# Edits to an antibody Fv against a YcfA-like protein

YcfA-like target sequence: MDSREVVKRLKADGWRVVDQPGSHLQLKHPIKRGRVTVPHPEKDLKPGTLRSIEKQSGVSMRKT

Starting Fv (heavy chain H: and light chain L:, each numbered sequentially): VH: EVQLVQSGAEVKKPGASVKVSCKASGYTFTSLQMHWVRQAPGQGLEWIGGIDTNSGEAKYRQKFQGRVTMTADTSTSTVYMELSSLRSEDTAVYYCAREDYTEIDDDVYWRMDVWGQGTLVTVSS VL: DVQVTQSPSSLSASVGDRVTITCRSSQSVLDSLGFNYLSWYLHKPGKAPQLLIYEASNRLSGVPDRFSGSGSGTDFTLTISSLQPEDFATYYCMQDLFFPPTFGQGTKVEIK

The predicted pose of the binder on its target:
Amino acid sequence: MDSREVVKRLKADGWRVVDQPGSHLQLKHPIKRGRVTVPHPEKDLKPGTLRSIEKQSGVSMRKT
Amino acid sequence: EVQLVQSGAEVKKPGASVKVSCKASGYTFTSLQMHWVRQAPGQGLEWIGGIDTNSGEAKYRQKFQGRVTMTADTSTSTVYMELSSLRSEDTAVYYCAREDYTEIDDDVYWRMDVWGQGTLVTVSS
Amino acid sequence: DVQVTQSPSSLSASVGDRVTITCRSSQSVLDSLGFNYLSWYLHKPGKAPQLLIYEASNRLSGVPDRFSGSGSGTDFTLTISSLQPEDFATYYCMQDLFFPPTFGQGTKVEIK
Repeated sequence: MDSREVVKRLKADGWRVVDQPGSHLQLKHPIKRGRVTVPHPEKDLKPGTLRSIEKQSGVSMRKT
Repeated sequence: EVQLVQSGAEVKKPGASVKVSCKASGYTFTSLQMHWVRQAPGQGLEWIGGIDTNSGEAKYRQKFQGRVTMTADTSTSTVYMELSSLRSEDTAVYYCAREDYTEIDDDVYWRMDVWGQGTLVTVSS
Repeated sequence: DVQVTQSPSSLSASVGDRVTITCRSSQSVLDSLGFNYLSWYLHKPGKAPQLLIYEASNRLSGVPDRFSGSGSGTDFTLTISSLQPEDFATYYCMQDLFFPPTFGQGTKVEIK
């Protein structure tokens, strides 16, 4: 899955990109606690990374 | 149409608590977020906190942490804000505001597009 | 907290005047993907605040086209191209990139 699609899904849930140290986006939510880290840009995020993002965000990263 | 209808004005003494309700209609309540903003007399707008109505998770501005609780009742499509240990400086009009999203090109933006009518809370001895 | 400062604090203008209000954020509210987290609200006494502009320059549906927003990063402008009697209000900008969301102190626009 392309990192652009991952970020779009996170933004649709209300997550906002607050920083990008190196090639990793840091996202925060105004209401939900925690932080989500997304490698970006990345054409093909590995399944383990997508699972970690799902766990951090609570947002599904499954293909439809 | 989309509406947010708040409970009526309240008069409280210092040290008491107040619970303001915000009933939503005209949209899917659990799909969007709810925020609370207040305005004290002669002051600007101040964000208090927000709640994800699906999960019930809430986050508060630090100055209210420990005194404010936000809850959602999905069966009545109603959000509540309770503020405890009231002081005179808590005298304000309290607004609920729905945060909805829209697409801009290939991006998504959230904005507080619909507001309740406001609830005056007066704290006086 | 990110400080958001408006200028001027108040102004008086005549119907038909062009009015400009500025908003400055202590940190850039432009994310690394090009999205400005800056909105403008109109607030009249006894009424709910009304969203006018979101994402720096996007007019909410139903907002008259005399209202326009511009700017990026730390500096933003709300312009009213031809002031109308119903535009008497206090105007607020708000950033919501960084927690907590913060409003400017407001700009009171009075009609002469």

Every structure and effect described here comes from a computational prediction of the complex, not from measurement.

## L:F99S

L:F99S, in CDR-L3, is predicted to impair binding severely. In the starting design, which is the initial baseline, L:Phe99 only grazes target Pro30, yet with serine the Fv cannot be placed reliably. The ring's bulk may support the surrounding loops.

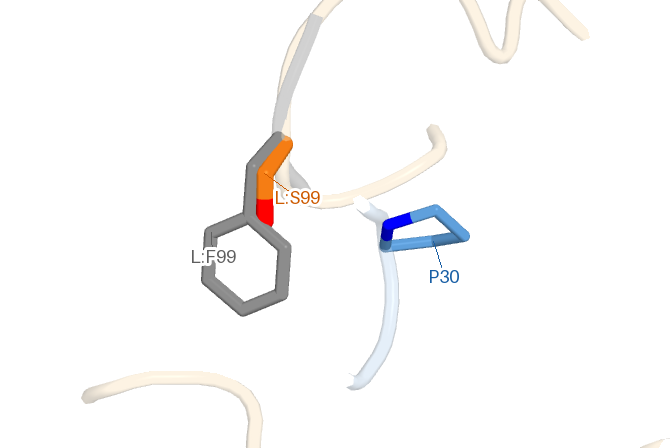
L:F99S overlaid on the baseline pose near target Pro30, with the old side chain gray, the new one orange and target residues blue. Each close-up shows one of several predicted models, with close polar atoms joined by dashes; the text goes by what most predictions agree on, which may be fewer bonds.

## L:F99Q

L:F99Q also ranks far worse than the baseline. Glutamine is longer than serine, but it too leaves the binding mode uncertain. Both results suggest a preference for a large nonpolar side chain beside target Pro30.

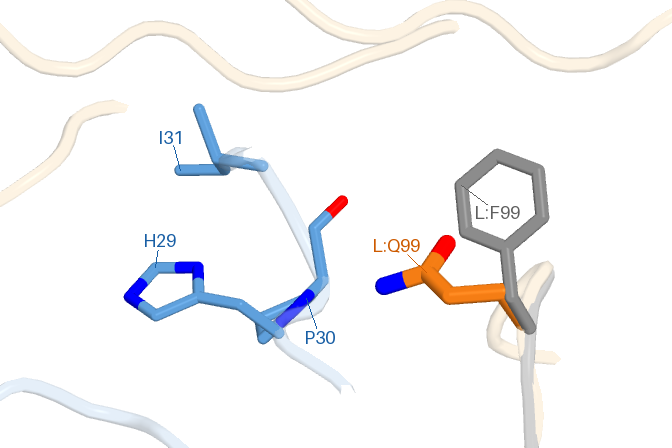
L:F99Q overlaid on the baseline pose, with target His29, Pro30 and Ile31.

## L:F98Y

The neighboring edit L:F98Y is predicted to diminish binding sharply. L:Phe98 makes marginal contact with Val18 on a target strand, and the variant has no dependable placement. The added hydroxyl may be poorly accommodated, though the contacts do not explain so large an effect.

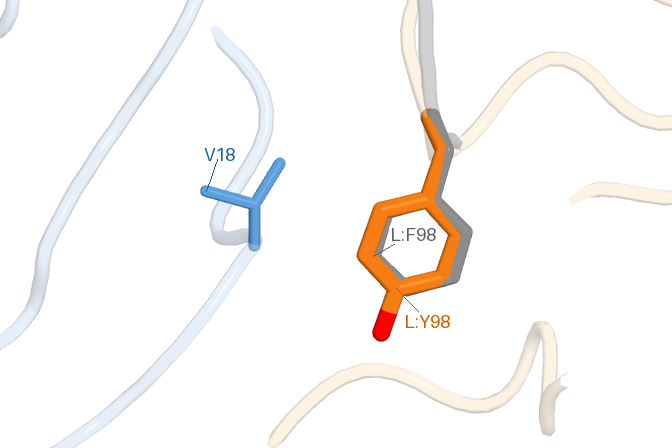
L:F98Y overlaid on the baseline pose, with target Val18.

## H:D106T

With H:D106T in CDR-H3, the Fv is predicted to bind much more weakly. H:Asp106 lies just within reach of Lys8 on a target helix, while the threonine's contacts are unresolved. Losing a negative charge near that lysine is a plausible cause.

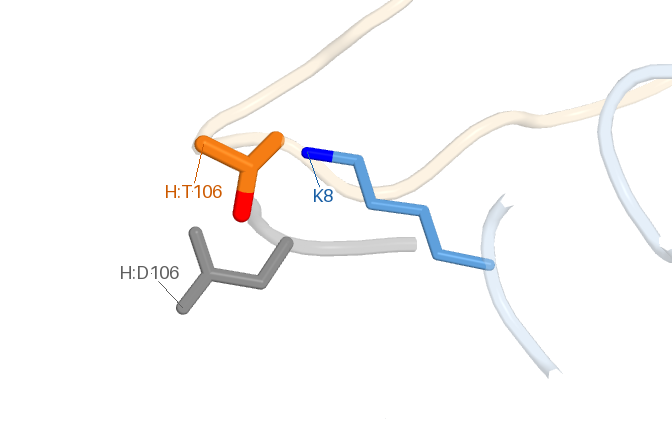
H:D106T overlaid on the baseline pose, with target Lys8.

## H:Q33R

H:Q33R, in CDR-H1, ranks far worse. H:Gln33 hydrogen-bonds to target His29 and rests against target Ile31, whereas arginine yields no reliable complex. A long, positive side chain probably suits this target loop poorly, since the loop also carries Lys32 and Arg33.

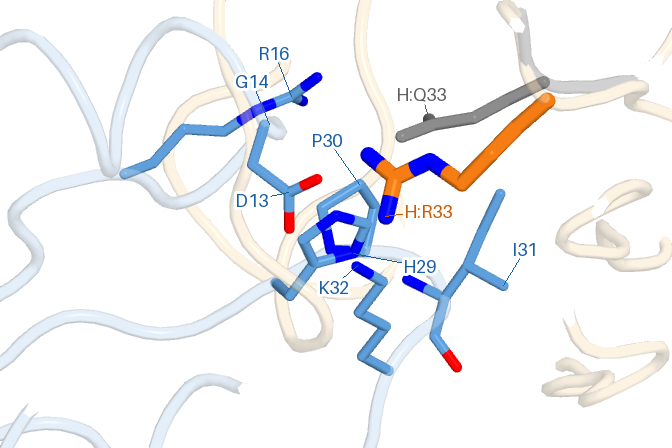
H:Q33R overlaid on the baseline pose, with target residues including Arg16, His29, Ile31 and Lys32.

## H:D52Y

The CDR-H2 edit H:D52Y is predicted to impair binding greatly. H:Asp52 brushes target Ile31 and Lys32, and the variant's pose is uncertain. Tyrosine may crowd the loop, and it removes a charge that could complement the lysine.

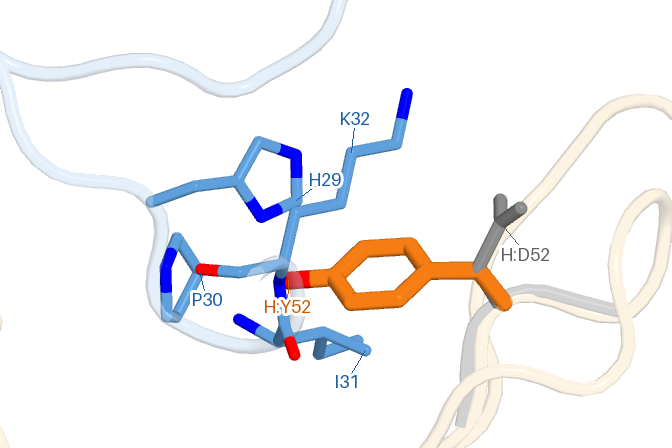
H:D52Y overlaid on the baseline pose, with target His29 through Lys32.

## H:Y101T

The H:Y101T variant ranks far worse. H:Tyr101 has no persistent contact with the target, and the threonine variant cannot be positioned with confidence. Direct contacts offer no explanation, although the ring may help shape CDR-H3.

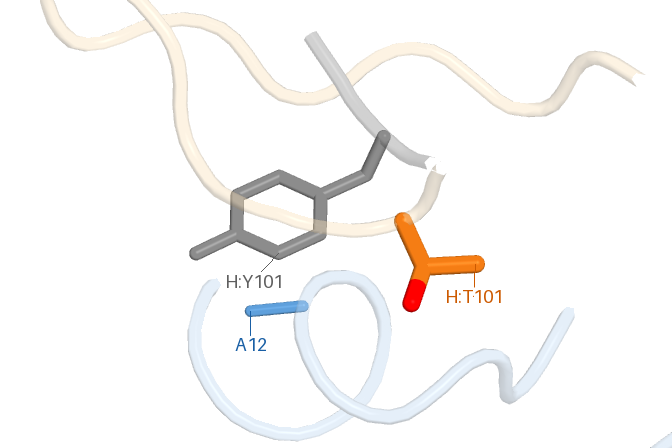
H:Y101T overlaid on the baseline pose, with target Ala12.

## L:S32Q

In CDR-L1, L:S32Q is predicted to diminish binding. L:Ser32 sits against target Gln20 and hydrogen-bonds to it. Glutamine can also form hydrogen bonds, but its extra length may not fit here; the modelled complex is too uncertain to tell.

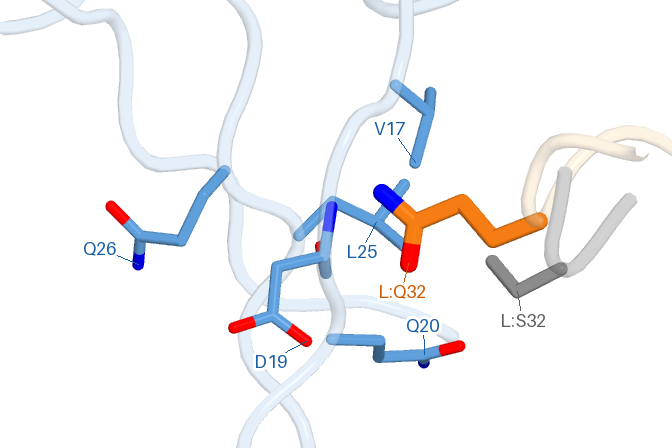
L:S32Q overlaid on the baseline pose, with target Val17, Asp19, Gln20, Leu25 and Gln26.

## H:W110L

An Fv carrying H:W110L in CDR-H3 is predicted to bind far more weakly. H:Trp110 hydrogen-bonds to the backbone of target Lys11 and covers target Ala12, Asp13 and Gly14 at the helix end. Leucine has neither the indole NH nor the broad ring face, which may explain why no clear binding mode emerges.

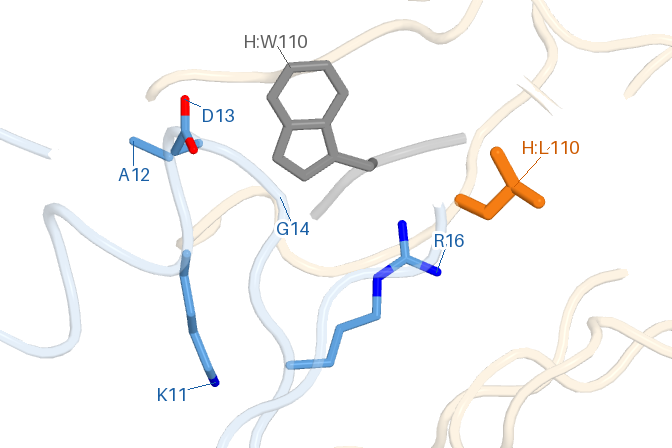
H:W110L overlaid on the baseline pose, with target Lys11 through Gly14 and Arg16.

## H:Q33L

H:Q33L is predicted to leave binding essentially unchanged. Leucine gives up the hydrogen bond to target His29 but lies against both His29 and Ile31, so that bond appears dispensable.

Elsewhere, salt bridges form from H:Asp52 to target Lys32 and from H:Asp106 to target Lys8, and L:Leu33 meets target Val17. These gains may be offset as H:Lys59 loses its hydrogen bond to the target His29 backbone and H:Asp107 loses its packing and salt bridge with target Lys11. The edit is not kept.

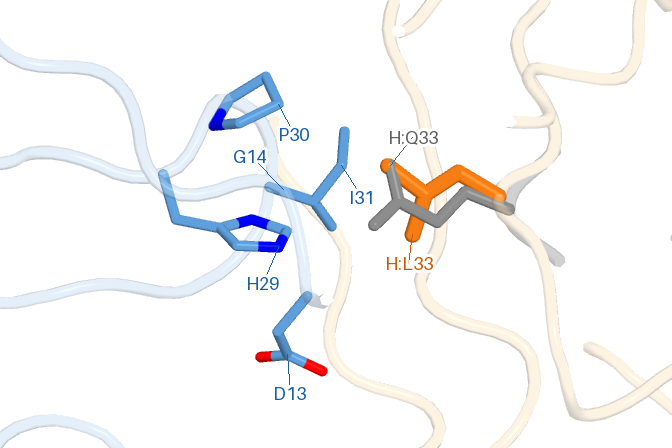
H:Q33L with target Asp13, Gly14, His29, Pro30 and Ile31.

## H:I51T

H:I51T, in CDR-H2, ranks about the same as the baseline. Isoleucine and threonine both only skim target Ile31, consistent with a peripheral role. The starting design remains the baseline.

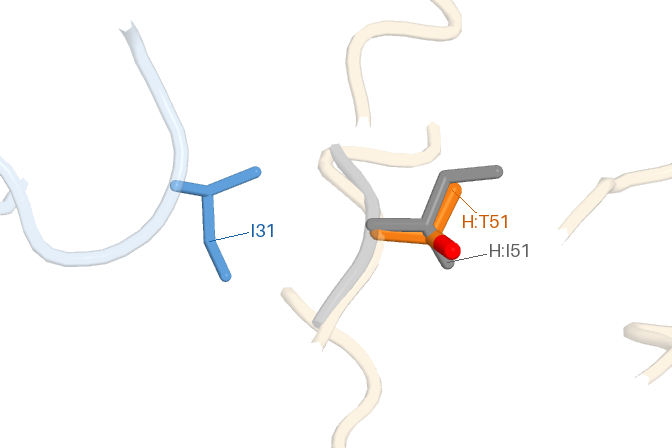
H:I51T with target Ile31.

## L:S32P

L:S32P is predicted to boost binding strongly. Proline loses serine's hydrogen bond to target Gln20 but stays against that residue and extends the contact to Val17 and Asp19 on the target strand. The adjacent L:Leu33 also gains contact with target Val17.

The compact ring may fit this surface and stiffen CDR-L1 in a way that serine and the flexible glutamine cannot. This variant becomes the baseline.

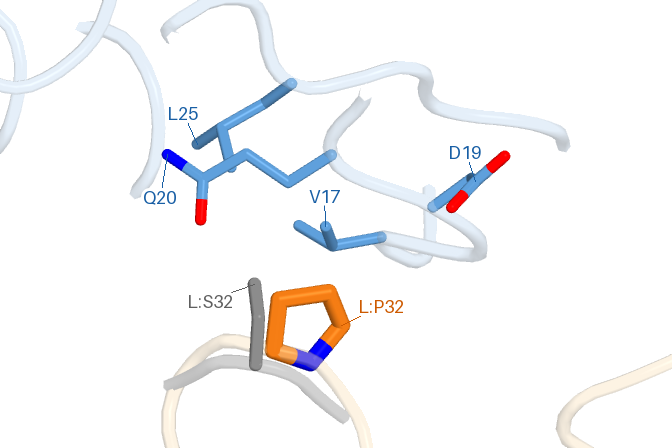
L:S32P with target Val17, Asp19, Gln20 and Leu25.

## L:D96Y

Against the new baseline, the CDR-L3 edit L:D96Y ranks far worse. L:Asp96 holds target Arg16 through a salt bridge and a backbone hydrogen bond, and the variant lacks a trustworthy pose. Tyrosine cannot supply the charge pairing, and its bulk may add to the cost.

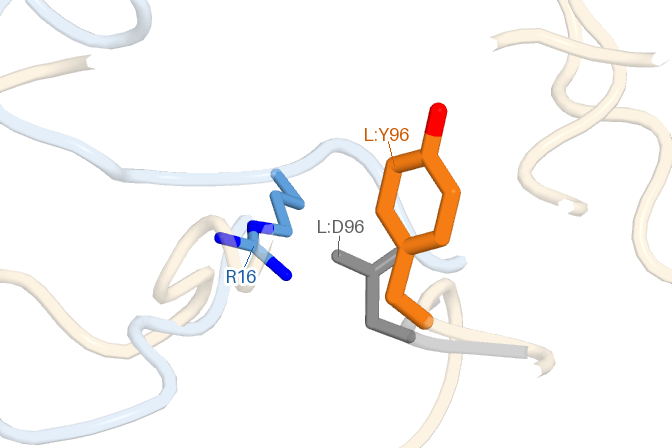
L:D96Y overlaid on the baseline pose, with target Arg16.

## H:E57R

The CDR-H2 charge reversal H:E57R is predicted to impair binding severely. H:Glu57 lies along target Lys32, forms a salt bridge with target Arg33 and hydrogen-bonds to that arginine's backbone. H:Arg57 makes only a glancing contact with target Ile31.

The backbone hydrogen bond from H:Ala58 to target Arg33 also disappears, as does the contact between L:Phe99 and target Pro30. Repulsion from the basic loop is a likely cause.

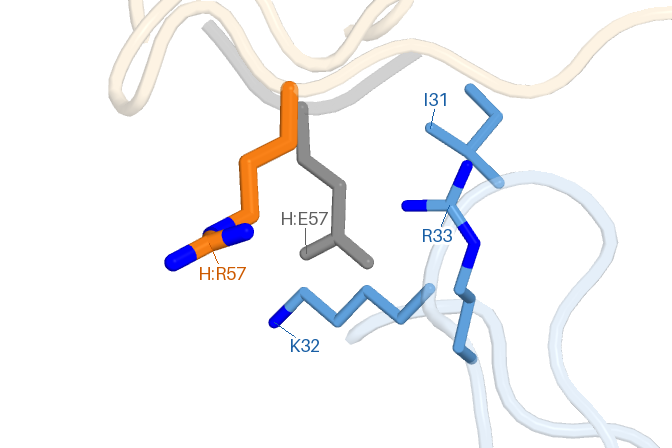
H:E57R with target Ile31, Lys32 and Arg33.

## L:F99Q in the L:S32P background

With L:Pro32 present, L:F99Q is again predicted to diminish binding, though less steeply than before. Glutamine preserves phenylalanine's contact with target Pro30. H:Asp106 gains a salt bridge with target Lys8, while H:Gln33 loses a hydrogen bond that it makes to the target Asp13 backbone in this baseline. Merely reaching target Pro30 seems insufficient to replace the aromatic ring.

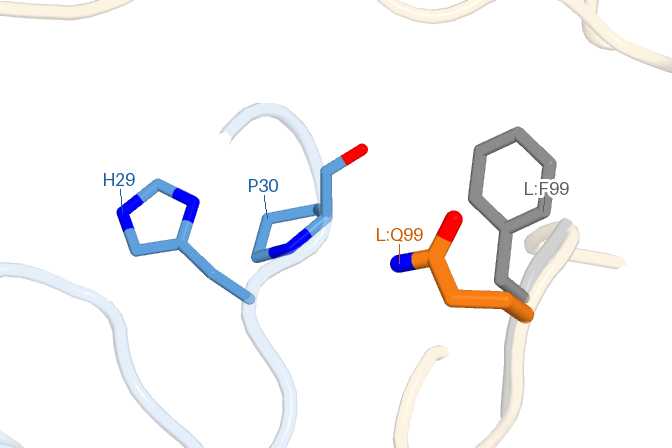
L:F99Q with target His29 and Pro30.

## H:K59W

The CDR-H2 variant H:K59W is predicted to bind much more weakly. H:Lys59 hydrogen-bonds to the target His29 backbone and leans on target Ile31. With tryptophan the complex is poorly defined, perhaps because a rigid, wide ring cannot occupy the space of a slender lysine.

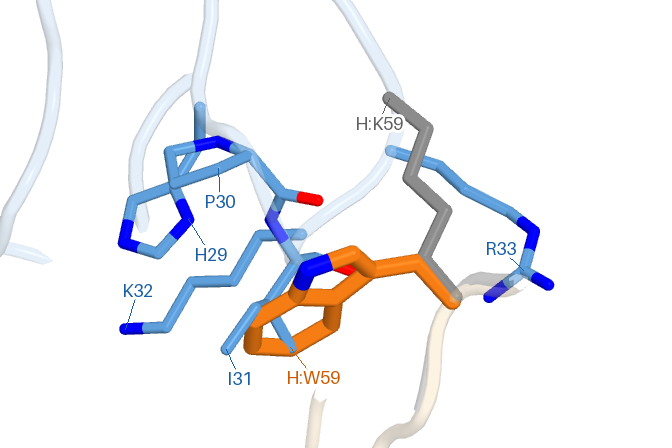
H:K59W overlaid on the baseline pose, with target His29 through Arg33.

## H:H35W

H:H35W, in CDR-H1, is predicted to improve binding. Where histidine contacts target Ile31, tryptophan settles against target Pro30. H:Gln33 loses its hydrogen bonds to target His29 and the Asp13 backbone, and H:Lys59 loses its bond to the target His29 backbone.

Aromatic rings pair well with proline, and this packing may outweigh the lost polar contacts. The edit joins L:S32P in the baseline.

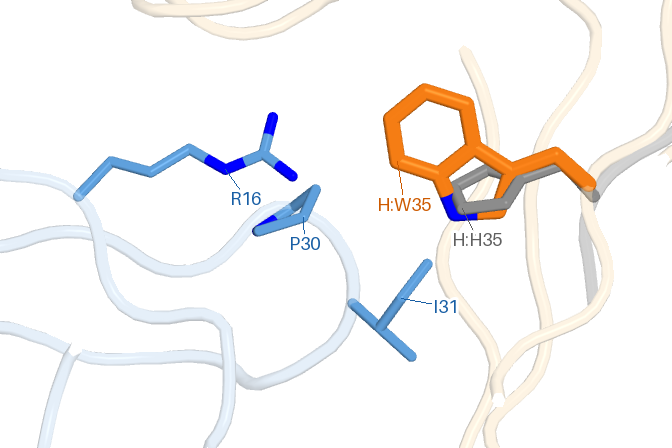
H:H35W with target Arg16, Pro30 and Ile31.

## L:P32S

The reversion L:P32S ranks worse than the baseline. Serine recovers the hydrogen bond to target Gln20 but gives up contact with target Val17 and Asp19. Proline's predicted advantage therefore persists alongside H:Trp35, and L:Pro32 stays.

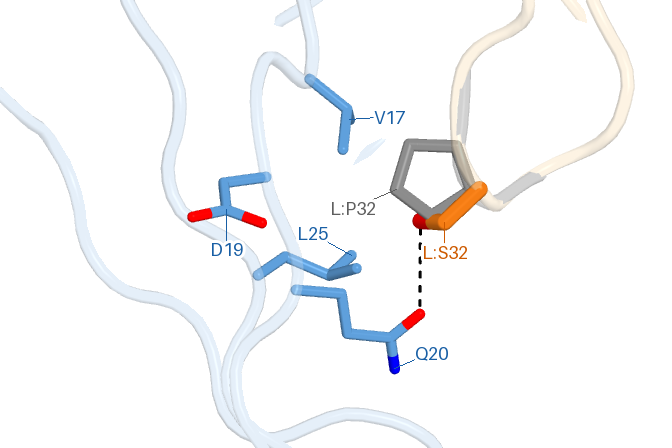
L:P32S with target Val17, Asp19, Gln20 and Leu25.

## The design with L:S32P and H:H35W

The best design overall carries L:S32P and H:H35W. It is predicted to bind far more tightly than the starting Fv, and its interface is modelled with confidence.

Final sequence: VH: EVQLVQSGAEVKKPGASVKVSCKASGYTFTSLQMWWVRQAPGQGLEWIGGIDTNSGEAKYRQKFQGRVTMTADTSTSTVYMELSSLRSEDTAVYYCAREDYTEIDDDVYWRMDVWGQGTLVTVSS VL: DVQVTQSPSSLSASVGDRVTITCRSSQSVLDPLGFNYLSWYLHKPGKAPQLLIYEASNRLSGVPDRFSGSGSGTDFTLTISSLQPEDFATYYCMQDLFFPPTFGQGTKVEIK

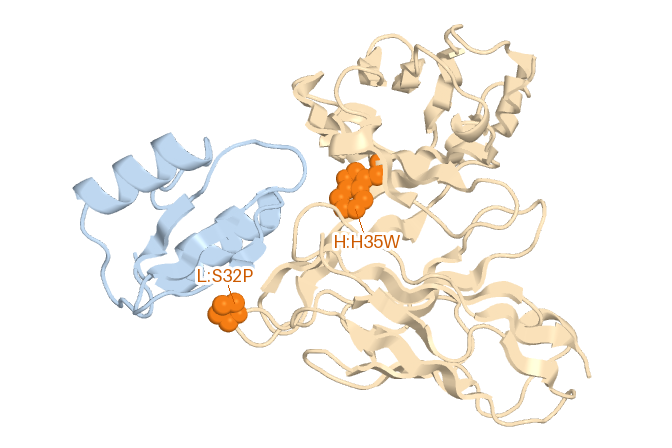
The whole final complex, with the target pale blue, the binder pale orange and the side chains changed by L:S32P and H:H35W as orange spheres.

The predictions favor acidic side chains facing the target's basic residues. In the final complex, H:Glu99 and L:Asp96 pair with target Arg16, H:Glu103 and H:Asp106 with target Lys8, and H:Asp107 and L:Asp31 with target Lys11. Glutamate is also favored over arginine at H:57, although in the final pose it contacts target Lys32 without the earlier salt bridge to Arg33.

Around these charges, the predictions favor rings and nonpolar side chains: H:Trp110 over the helix end, H:Trp35 on target Pro30, L:Pro32 along the strand, and L:Leu97 and L:Phe98 on target Val18. A neutral glutamine or leucine serves at H:33, and H:51 tolerates threonine.

They disfavor introducing arginine near the target's His29 to Arg33 loop, removing acidic groups near its basic residues, and placing bulky aromatics at H:52, H:59 or L:96. They also argue for preserving H:Tyr101, L:Phe98 and L:Phe99, whose sparse starting contacts understate their predicted importance.